User: The target is bacterial thioredoxin: MGQLTQITDAVFETEISGDTPVLVDFWAEWCGPCRMVAPVLEQIAVEQSGRIRIVKLNVDENQHTPMHFGVTGIPTMILFKDGQMVERIVGFLPKPQLLKRLEPHLPAVEATEAARKTA

The starting minibinder is: QYYYYSYYEENEELFKMMFEAFELYEKGELTKELVKKFAERVDKADIPEEFKKTDKEFVEFLREEMLKRENQ

Predicted starting complex, target first:
Amino acid sequence: MGQLTQITDAVFETEISGDTPVLVDFWAEWCGPCRMVAPVLEQIAVEQSGRIRIVKLNVDENQHTPMHFGVTGIPTMILFKDGQMVERIVGFLPKPQLLKRLEPHLPAVEATEAARKTA
Amino acid sequence: QYYYYSYYEENEELFKMMFEAFELYEKGELTKELVKKFAERVDKADIPEEFKKTDKEFVEFLREEMLKRENQ
Repeated sequence: MGQLTQITDAVFETEISGDTPVLVDFWAEWCGPCRMVAPVLEQIAVEQSGRIRIVKLNVDENQHTPMHFGVTGIPTMILFKDGQMVERIVGFLPKPQLLKRLEPHLPAVEATEAARKTA
Repeated sequence: QYYYYSYYEENEELFKMMFEAFELYEKGELTKELVKKFAERVDKADIPEEFKKTDKEFVEFLREEMLKRENQ
């Protein structure tokens, strides 16, 4: 199951406070276009692992955070870096365009297994 | 009393055209005629300006991708 982590109003501030940029997807069950966004975000989460965290916040179950950030339409995605909003994407974009918006804010890609040297 | 707007609830045809354009683009089967119809529907849509800006960005992306195919 490629489902992304669900977060709530209660944990929101903690979730966006880490060293890794966090993309928050504001969604609801009744939102058709939100279903087009989900698989794109799941692909990005896998492909950009370690550079971005992607989480979802259901606006029917959590009303404080959407209201605070002026989210009045869904899908809306907000990228947080260092606790601050650095991108706001309203509506659907294909993966290349979404990455174009996100990439400037992501940390540099670090080498994985091949770059690991003896300690 | 707080509610959220989405394409699907009030703009089913726009959503269907957006979905079709995206699927055909991924298959390499998108046509200029469909992109033109999608662009016209976006221009006429009664949707919030923030959504319309994003939909127009998607239209421009599709136009650029089709132009690249013609120049190859």

Advisor: All structures and binding outcomes here are computational predictions, and none has been measured.

User: The binder's Thr54, in helix 3, hydrogen-bonds to the backbone of target Val90 and rests against Val90, Gly91 and Leu93. What does Thr54 to His do?

Advisor: The modelled interaction gets far weaker, and the binder can no longer be placed reliably. The ring is probably too bulky to sit where threonine reaches the backbone. The starting design remains the running best.

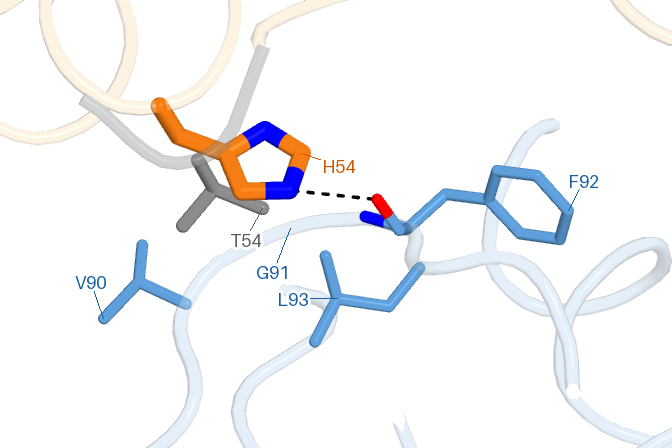
Thr54 to His, with the old side chain gray, the new one orange, and target Val90, Gly91, Phe92 and Leu93 blue. Only one of the repeated predictions is pictured each time, with dashes for its possible hydrogen bonds; the text follows the consensus of the predictions, so the two can differ.

User: What about Glu9 to Asp, at a binder loop position with no lasting target contact?

Advisor: Predicted binding is essentially unchanged, so the swap is dropped. Aspartate makes no steady contact either, which may be why the shorter acid matters little.

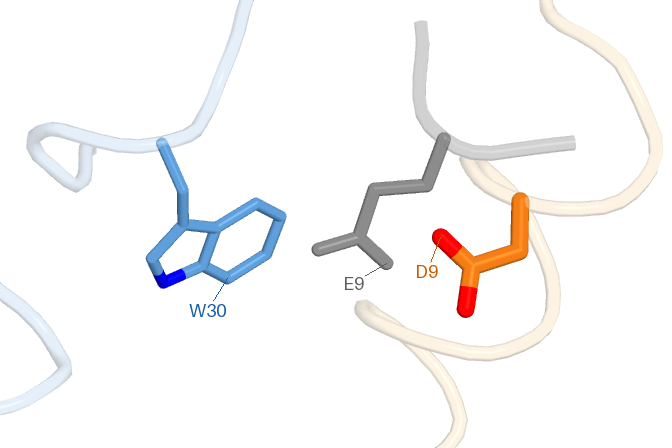
Glu9 to Asp, shown with target Trp30.

User: Binder loop residue Tyr4 touches target Trp30 and Ile74, while Glu50 in helix 3 meets target Val90 and forms a salt bridge with Arg88. How does Tyr4 to Leu with Glu50 to Ile fare?

Advisor: This candidate scores about level with the running best and is set aside. Leu4 has no steady contact and Ile50 keeps only Val90, but binder Ser6 now touches Trp30, perhaps offsetting some of the loss.

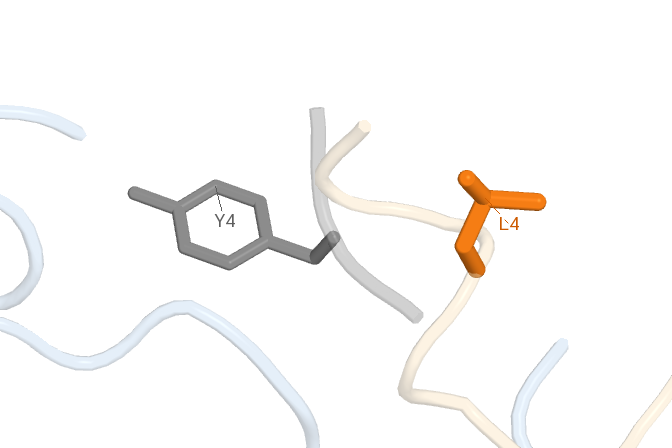
Tyr4 to Leu, with the old binder overlaid on the new pose and no target residue near enough to draw.

User: In binder helix 1, Phe15 lies against target Gly32, Pro33 and Met36, and Phe19 against Met36. What follows from Phe15 to Val plus Phe19 to Tyr?

Advisor: Expected affinity stays about the same, and neither swap is kept. Val15 reaches only Pro33, while Tyr19 retains Met36 and hydrogen-bonds to the Gly32 backbone. A loss and a gain may be cancelling.

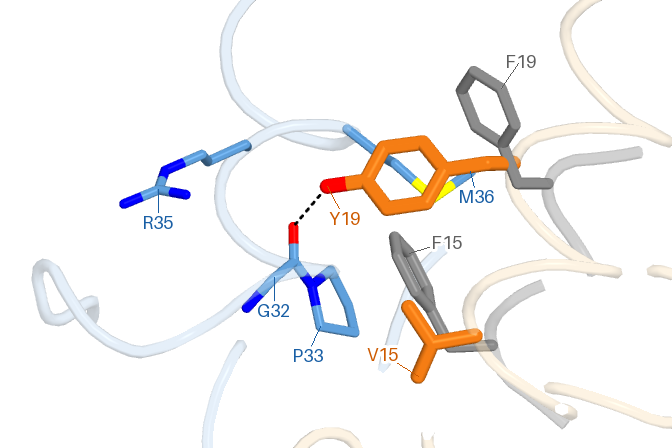
Phe15 to Val and Phe19 to Tyr beside target Gly32, Pro33, Arg35 and Met36.

User: Met18 in binder helix 1 contacts target Met36 and Phe92, and Phe51 in helix 3 covers target Gly73, Ile74, Val90 and Gly91. What about Met18 to Ser with Phe51 to Asp?

Advisor: The pair is predicted to impair binding severely and is rejected. No dependable bound arrangement emerges. Small polar groups probably leave these nonpolar patches uncovered, and burying a charge is costly, but neither swap can be blamed alone.

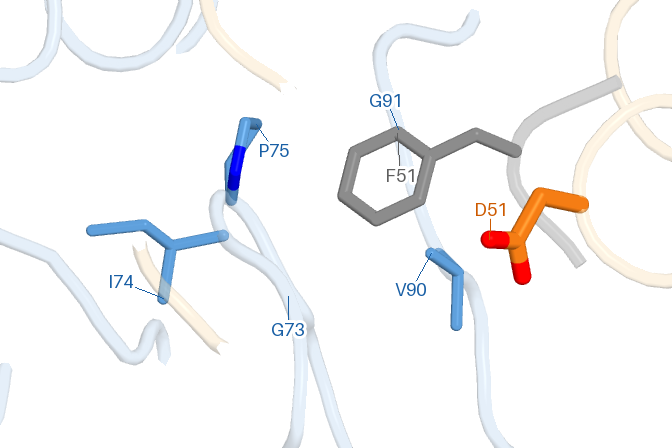
Phe51 to Asp among target Gly73, Ile74, Pro75, Val90 and Gly91.

User: Back at binder Phe15, over target Gly32, Pro33 and Met36, what does Phe15 to Tyr do?

Advisor: It is predicted to improve binding, making this the running best. Tyr15 touches the same residues, so the contacts don't explain the gain. Unlike valine, it preserves the ring's reach, and its hydroxyl may suit the nearby target backbone.

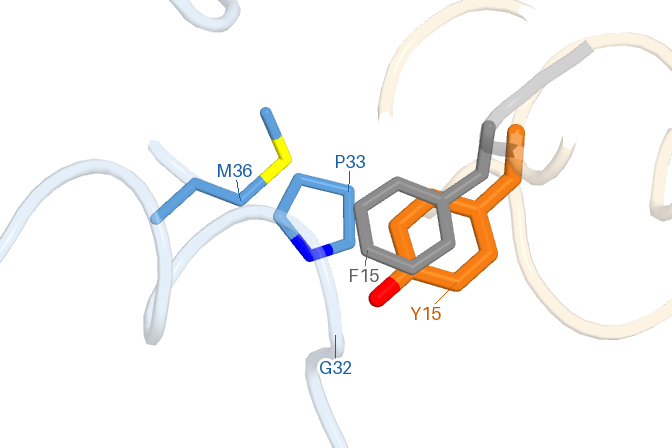
Phe15 to Tyr next to target Gly32, Pro33 and Met36.

User: Phe22, also in binder helix 1, sits against target Met36, Phe92 and Pro94. How about Phe22 to His?

Advisor: The modelled interaction gets stronger, and His22 joins Tyr15 in the running best. Histidine keeps the same partners, and binder Ser6 gains contact with target Cys31. A smaller, more polar ring may fit this spot more comfortably.

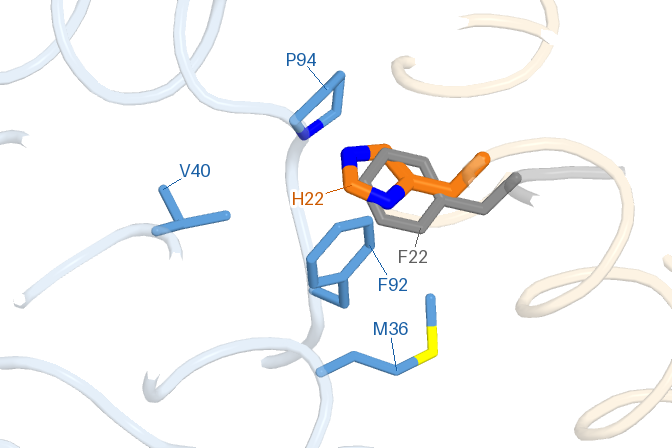
Phe22 to His with target Met36, Val40, Phe92 and Pro94.

User: Binder loop residue Tyr3 only grazes target Thr72. What happens with Tyr3 to Ile?

Advisor: The prediction hardly moves, so Tyr3 stays. Isoleucine also just brushes Thr72, and binder Ser6 loses target Cys31. Neither the ring nor that contact seems to contribute much.

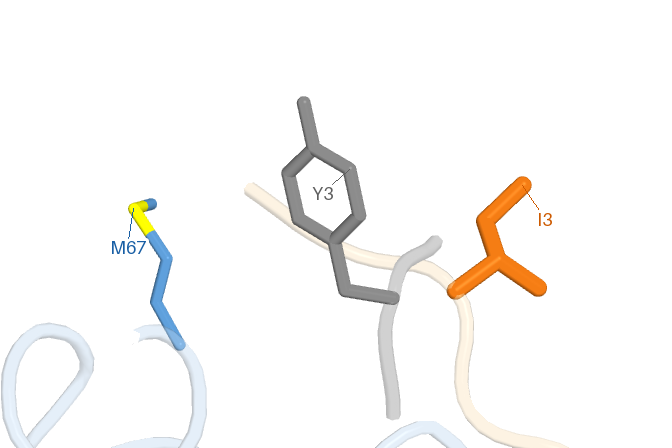
Tyr3 to Ile, shown with target Met67.

User: Tyr7, in the same binder loop, has no consistent target contact. And Tyr7 to Leu?

Advisor: That swap is expected to reduce affinity sharply and is discarded. Leu7 actually gains a contact with target Pro33, so the contacts don't account for the drop. Tyrosine might help hold the binder's loop in shape.

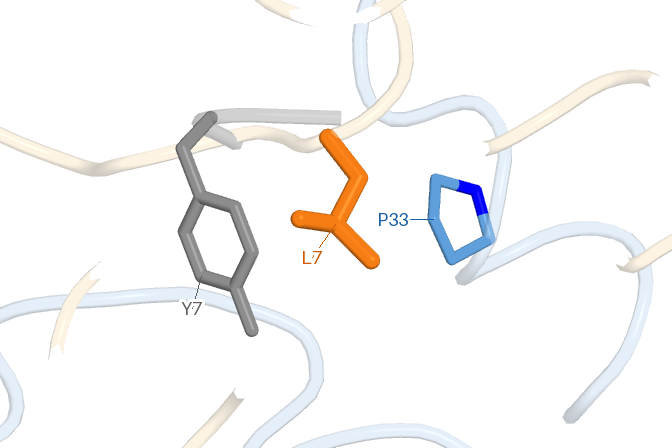
Tyr7 to Leu near target Pro33.

User: What does Thr54 to Ile do, where the binder's threonine bonds to the target's Val90 backbone and touches Gly91 and Leu93?

Advisor: It scores far below the running best, so Thr54 stays. The model finds no convincing placement. Isoleucine branches like threonine but is larger and lacks the hydroxyl, suggesting that the hydrogen bond, the small size or both matter.

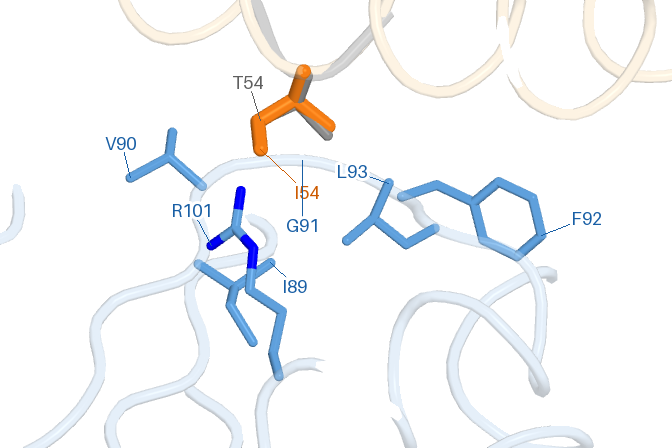
Thr54 to Ile beside target Ile89 through Leu93 and Arg101.

User: Phe58 in binder helix 3 leans on target Phe92 and Pro94. How does Phe58 to Trp turn out?

Advisor: It is predicted to diminish binding greatly and is not kept. Trp58 holds both partners and adds target Met36, but binder Tyr15 loses Met36, Met18 loses Phe92 and Ser6 loses Cys31. The larger ring probably pushes its neighbours off the target.

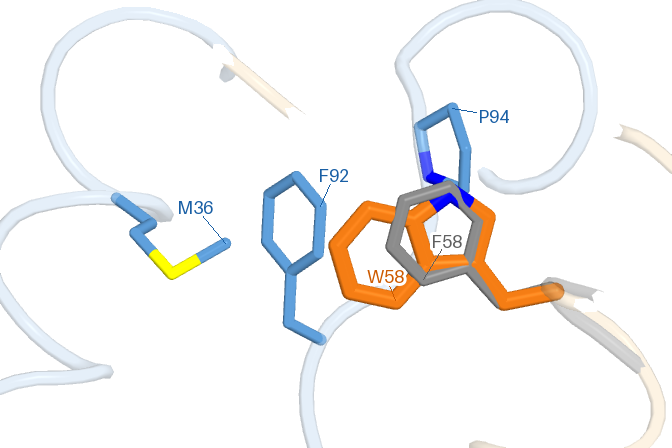
Phe58 to Trp with target Met36, Phe92 and Pro94.

User: In the binder's loop, Ser6 touches target Trp30, Cys31 and Ile74. What about Ser6 to Ile?

Advisor: The modelled interaction gets weaker, and serine is retained. Ile6 keeps Trp30 and Ile74 but not Cys31. A small polar residue may let the loop settle closer than a branched, greasy one does.

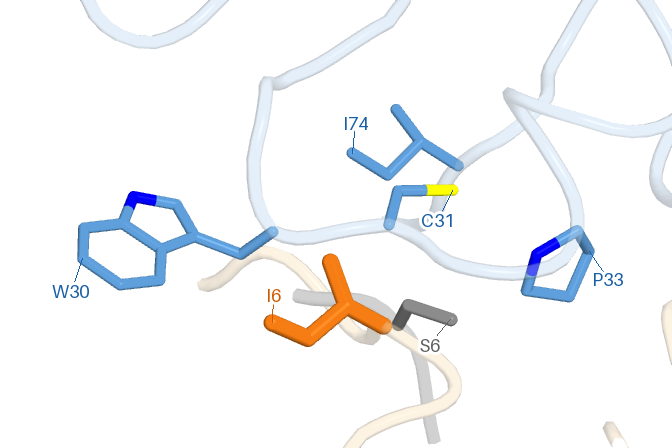
Ser6 to Ile among target Trp30, Cys31, Pro33 and Ile74.

User: Binder His22 meets target Met36, Phe92 and Pro94. What is the effect of His22 to Met?

Advisor: Expected affinity falls steeply, so His22 remains. Met22 has the same partners, but binder Tyr15 loses target Met36 and Ser6 loses Cys31. A flexible chain may support the surrounding packing less well than a flat ring.

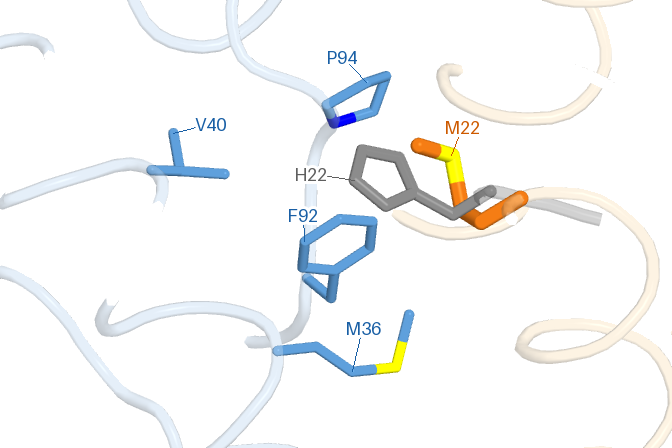
His22 to Met beside target Met36, Val40, Phe92 and Pro94.

User: And Thr54 to Trp, replacing the binder residue that bonds to target Val90 alongside Gly91 and Leu93?

Advisor: This is predicted to impair binding heavily and is dropped. As with histidine and isoleucine, there is no trustworthy complex. All are larger than threonine and lack its hydroxyl, which points to a tight site with a polar requirement.

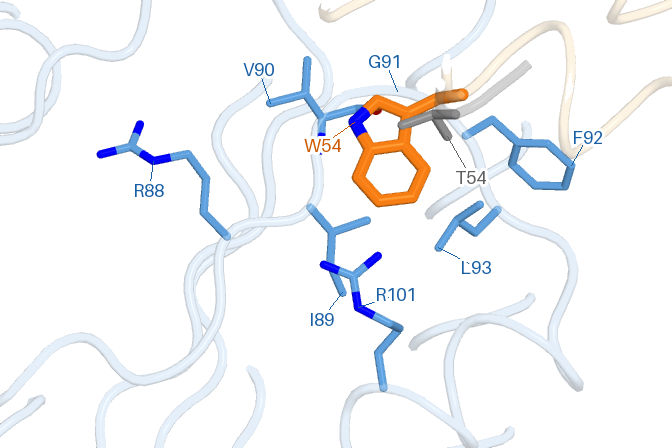
Thr54 to Trp with target Arg88 through Leu93 and Arg101.

User: Binder Phe19 touches target Met36, and binder Phe58 touches target Phe92 and Pro94. How does Phe19 to Tyr with Phe58 to Met fare?

Advisor: Together they are predicted to boost binding, and both enter the running best. Each keeps its predecessor's contacts, while binder Ser6 loses target Cys31, so the contacts offer no clear cause. Methionine may mould to the patch and tyrosine may suit a partly exposed edge, but neither swap is tested alone.

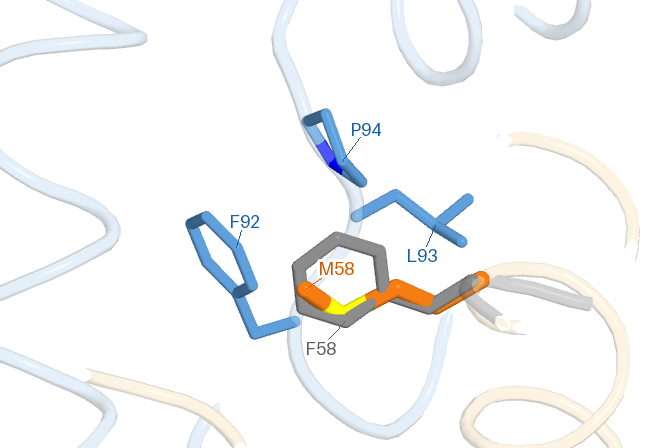
Phe58 to Met next to target Phe92, Leu93 and Pro94.

User: Binder Phe51 spans target Gly73, Ile74, Val90 and Gly91. What does Phe51 to Leu do?

Advisor: The candidate scores below the running best and is set aside. Leu51 touches only Val90. Being hydrophobic seems insufficient here without the breadth to bridge both target segments.

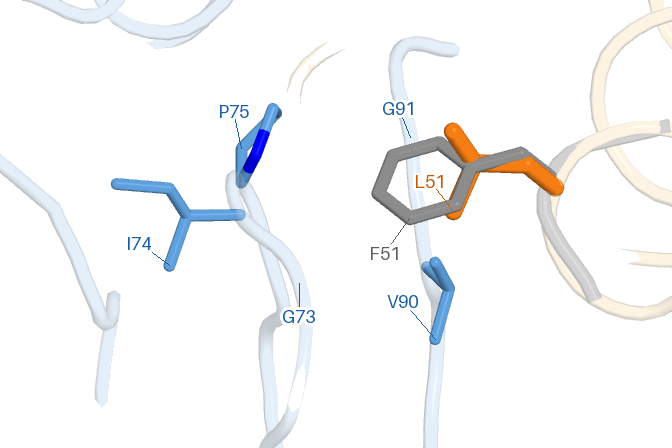
Phe51 to Leu among target Gly73, Ile74, Pro75, Val90 and Gly91.

User: In binder helix 3, Met58 contacts target Phe92 and Pro94, and Phe61 lies over target Pro94, Pro96 and Gln97. What about Met58 to Ile plus Phe61 to Glu?

Advisor: The modelled interaction gets much weaker, and neither swap is carried forward. The binder's position becomes uncertain. Glutamate probably covers the prolines poorly, and branched isoleucine may sit awkwardly in the helix, though their effects can't be separated.

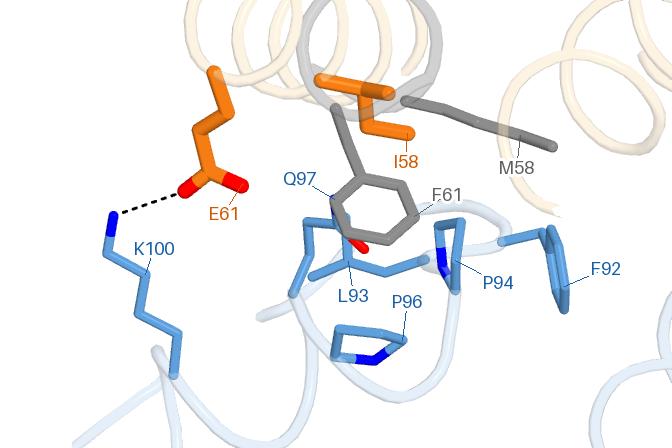
Met58 to Ile and Phe61 to Glu with target Phe92, Leu93, Pro94, Pro96, Gln97 and Lys100.

User: Binder His22 and Met58 share target Phe92 and Pro94, and His22 also meets target Met36. What comes of His22 to Met with Met58 to Val?

Advisor: The combination is expected to reduce affinity, so the running best stands. Both positions keep their partners, but binder Tyr5 loses its backbone hydrogen bonds to target Thr72 and Ile74, and binder Met18 loses target Pro33. Altered packing here may shift the binder enough to loosen its loop.

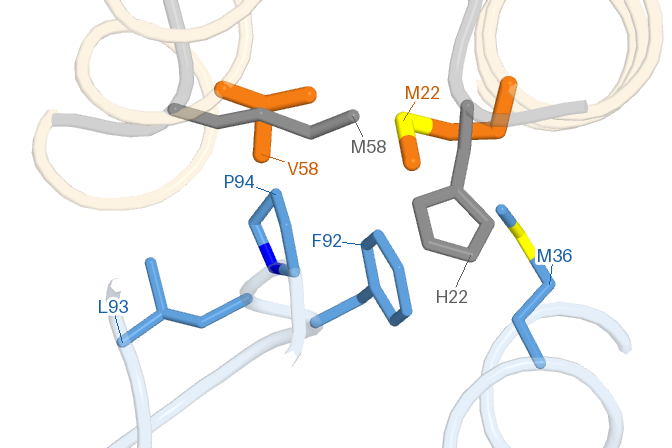
His22 to Met and Met58 to Val beside target Met36, Phe92, Leu93 and Pro94.

User: Which candidate is best overall?

Advisor: The one carrying Phe15 to Tyr, Phe19 to Tyr, Phe22 to His and Phe58 to Met. It scores far above the start, and its interface is predicted with confidence.

Its sequence is: QYYYYSYYEENEELYKMMYEAHELYEKGELTKELVKKFAERVDKADIPEEFKKTDKEMVEFLREEMLKRENQ

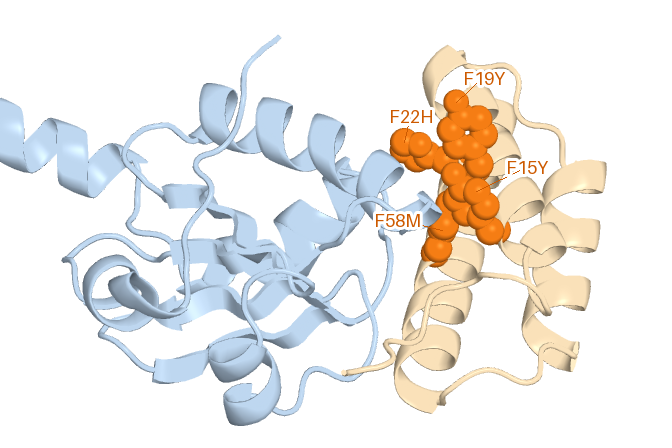
The whole final complex, with the target pale blue, the binder pale orange and side chains that differ from the start as orange spheres.

User: What does this target want from a binder?

Advisor: The predictions favor closely fitted cover over the target's nonpolar Pro33, Met36, Phe92 and Pro94. Binder helix 1 supplies Met18 and rings at 15, 19 and 22, with Tyr15 also bonding to the target's Gly32 backbone in the final model. At 22, histidine is preferred to phenylalanine or methionine.

In helix 3, they favor a broad ring at 51 and, most clearly, threonine at 54, bonded to the target's Val90 backbone. Methionine suits 58, at least alongside Tyr19, and Phe61 covers target Pro94 and Pro96. Binder Glu50 and Glu57 form salt bridges with target Arg88 and Arg101 respectively, though the former appears dispensable.

The binder's opening loop pairs its Tyr5 backbone with target Thr72 and Ile74. It fares better with small Ser6, which bonds to the Ile74 backbone in the final model, and with Tyr7, which there touches target Pro33.

The predictions argue against larger residues at 54, tryptophan at 58, isoleucine at 6 and leucine at 7 or 51. Acids at 51 and 61 also look unfavorable, though each appears only in a paired swap.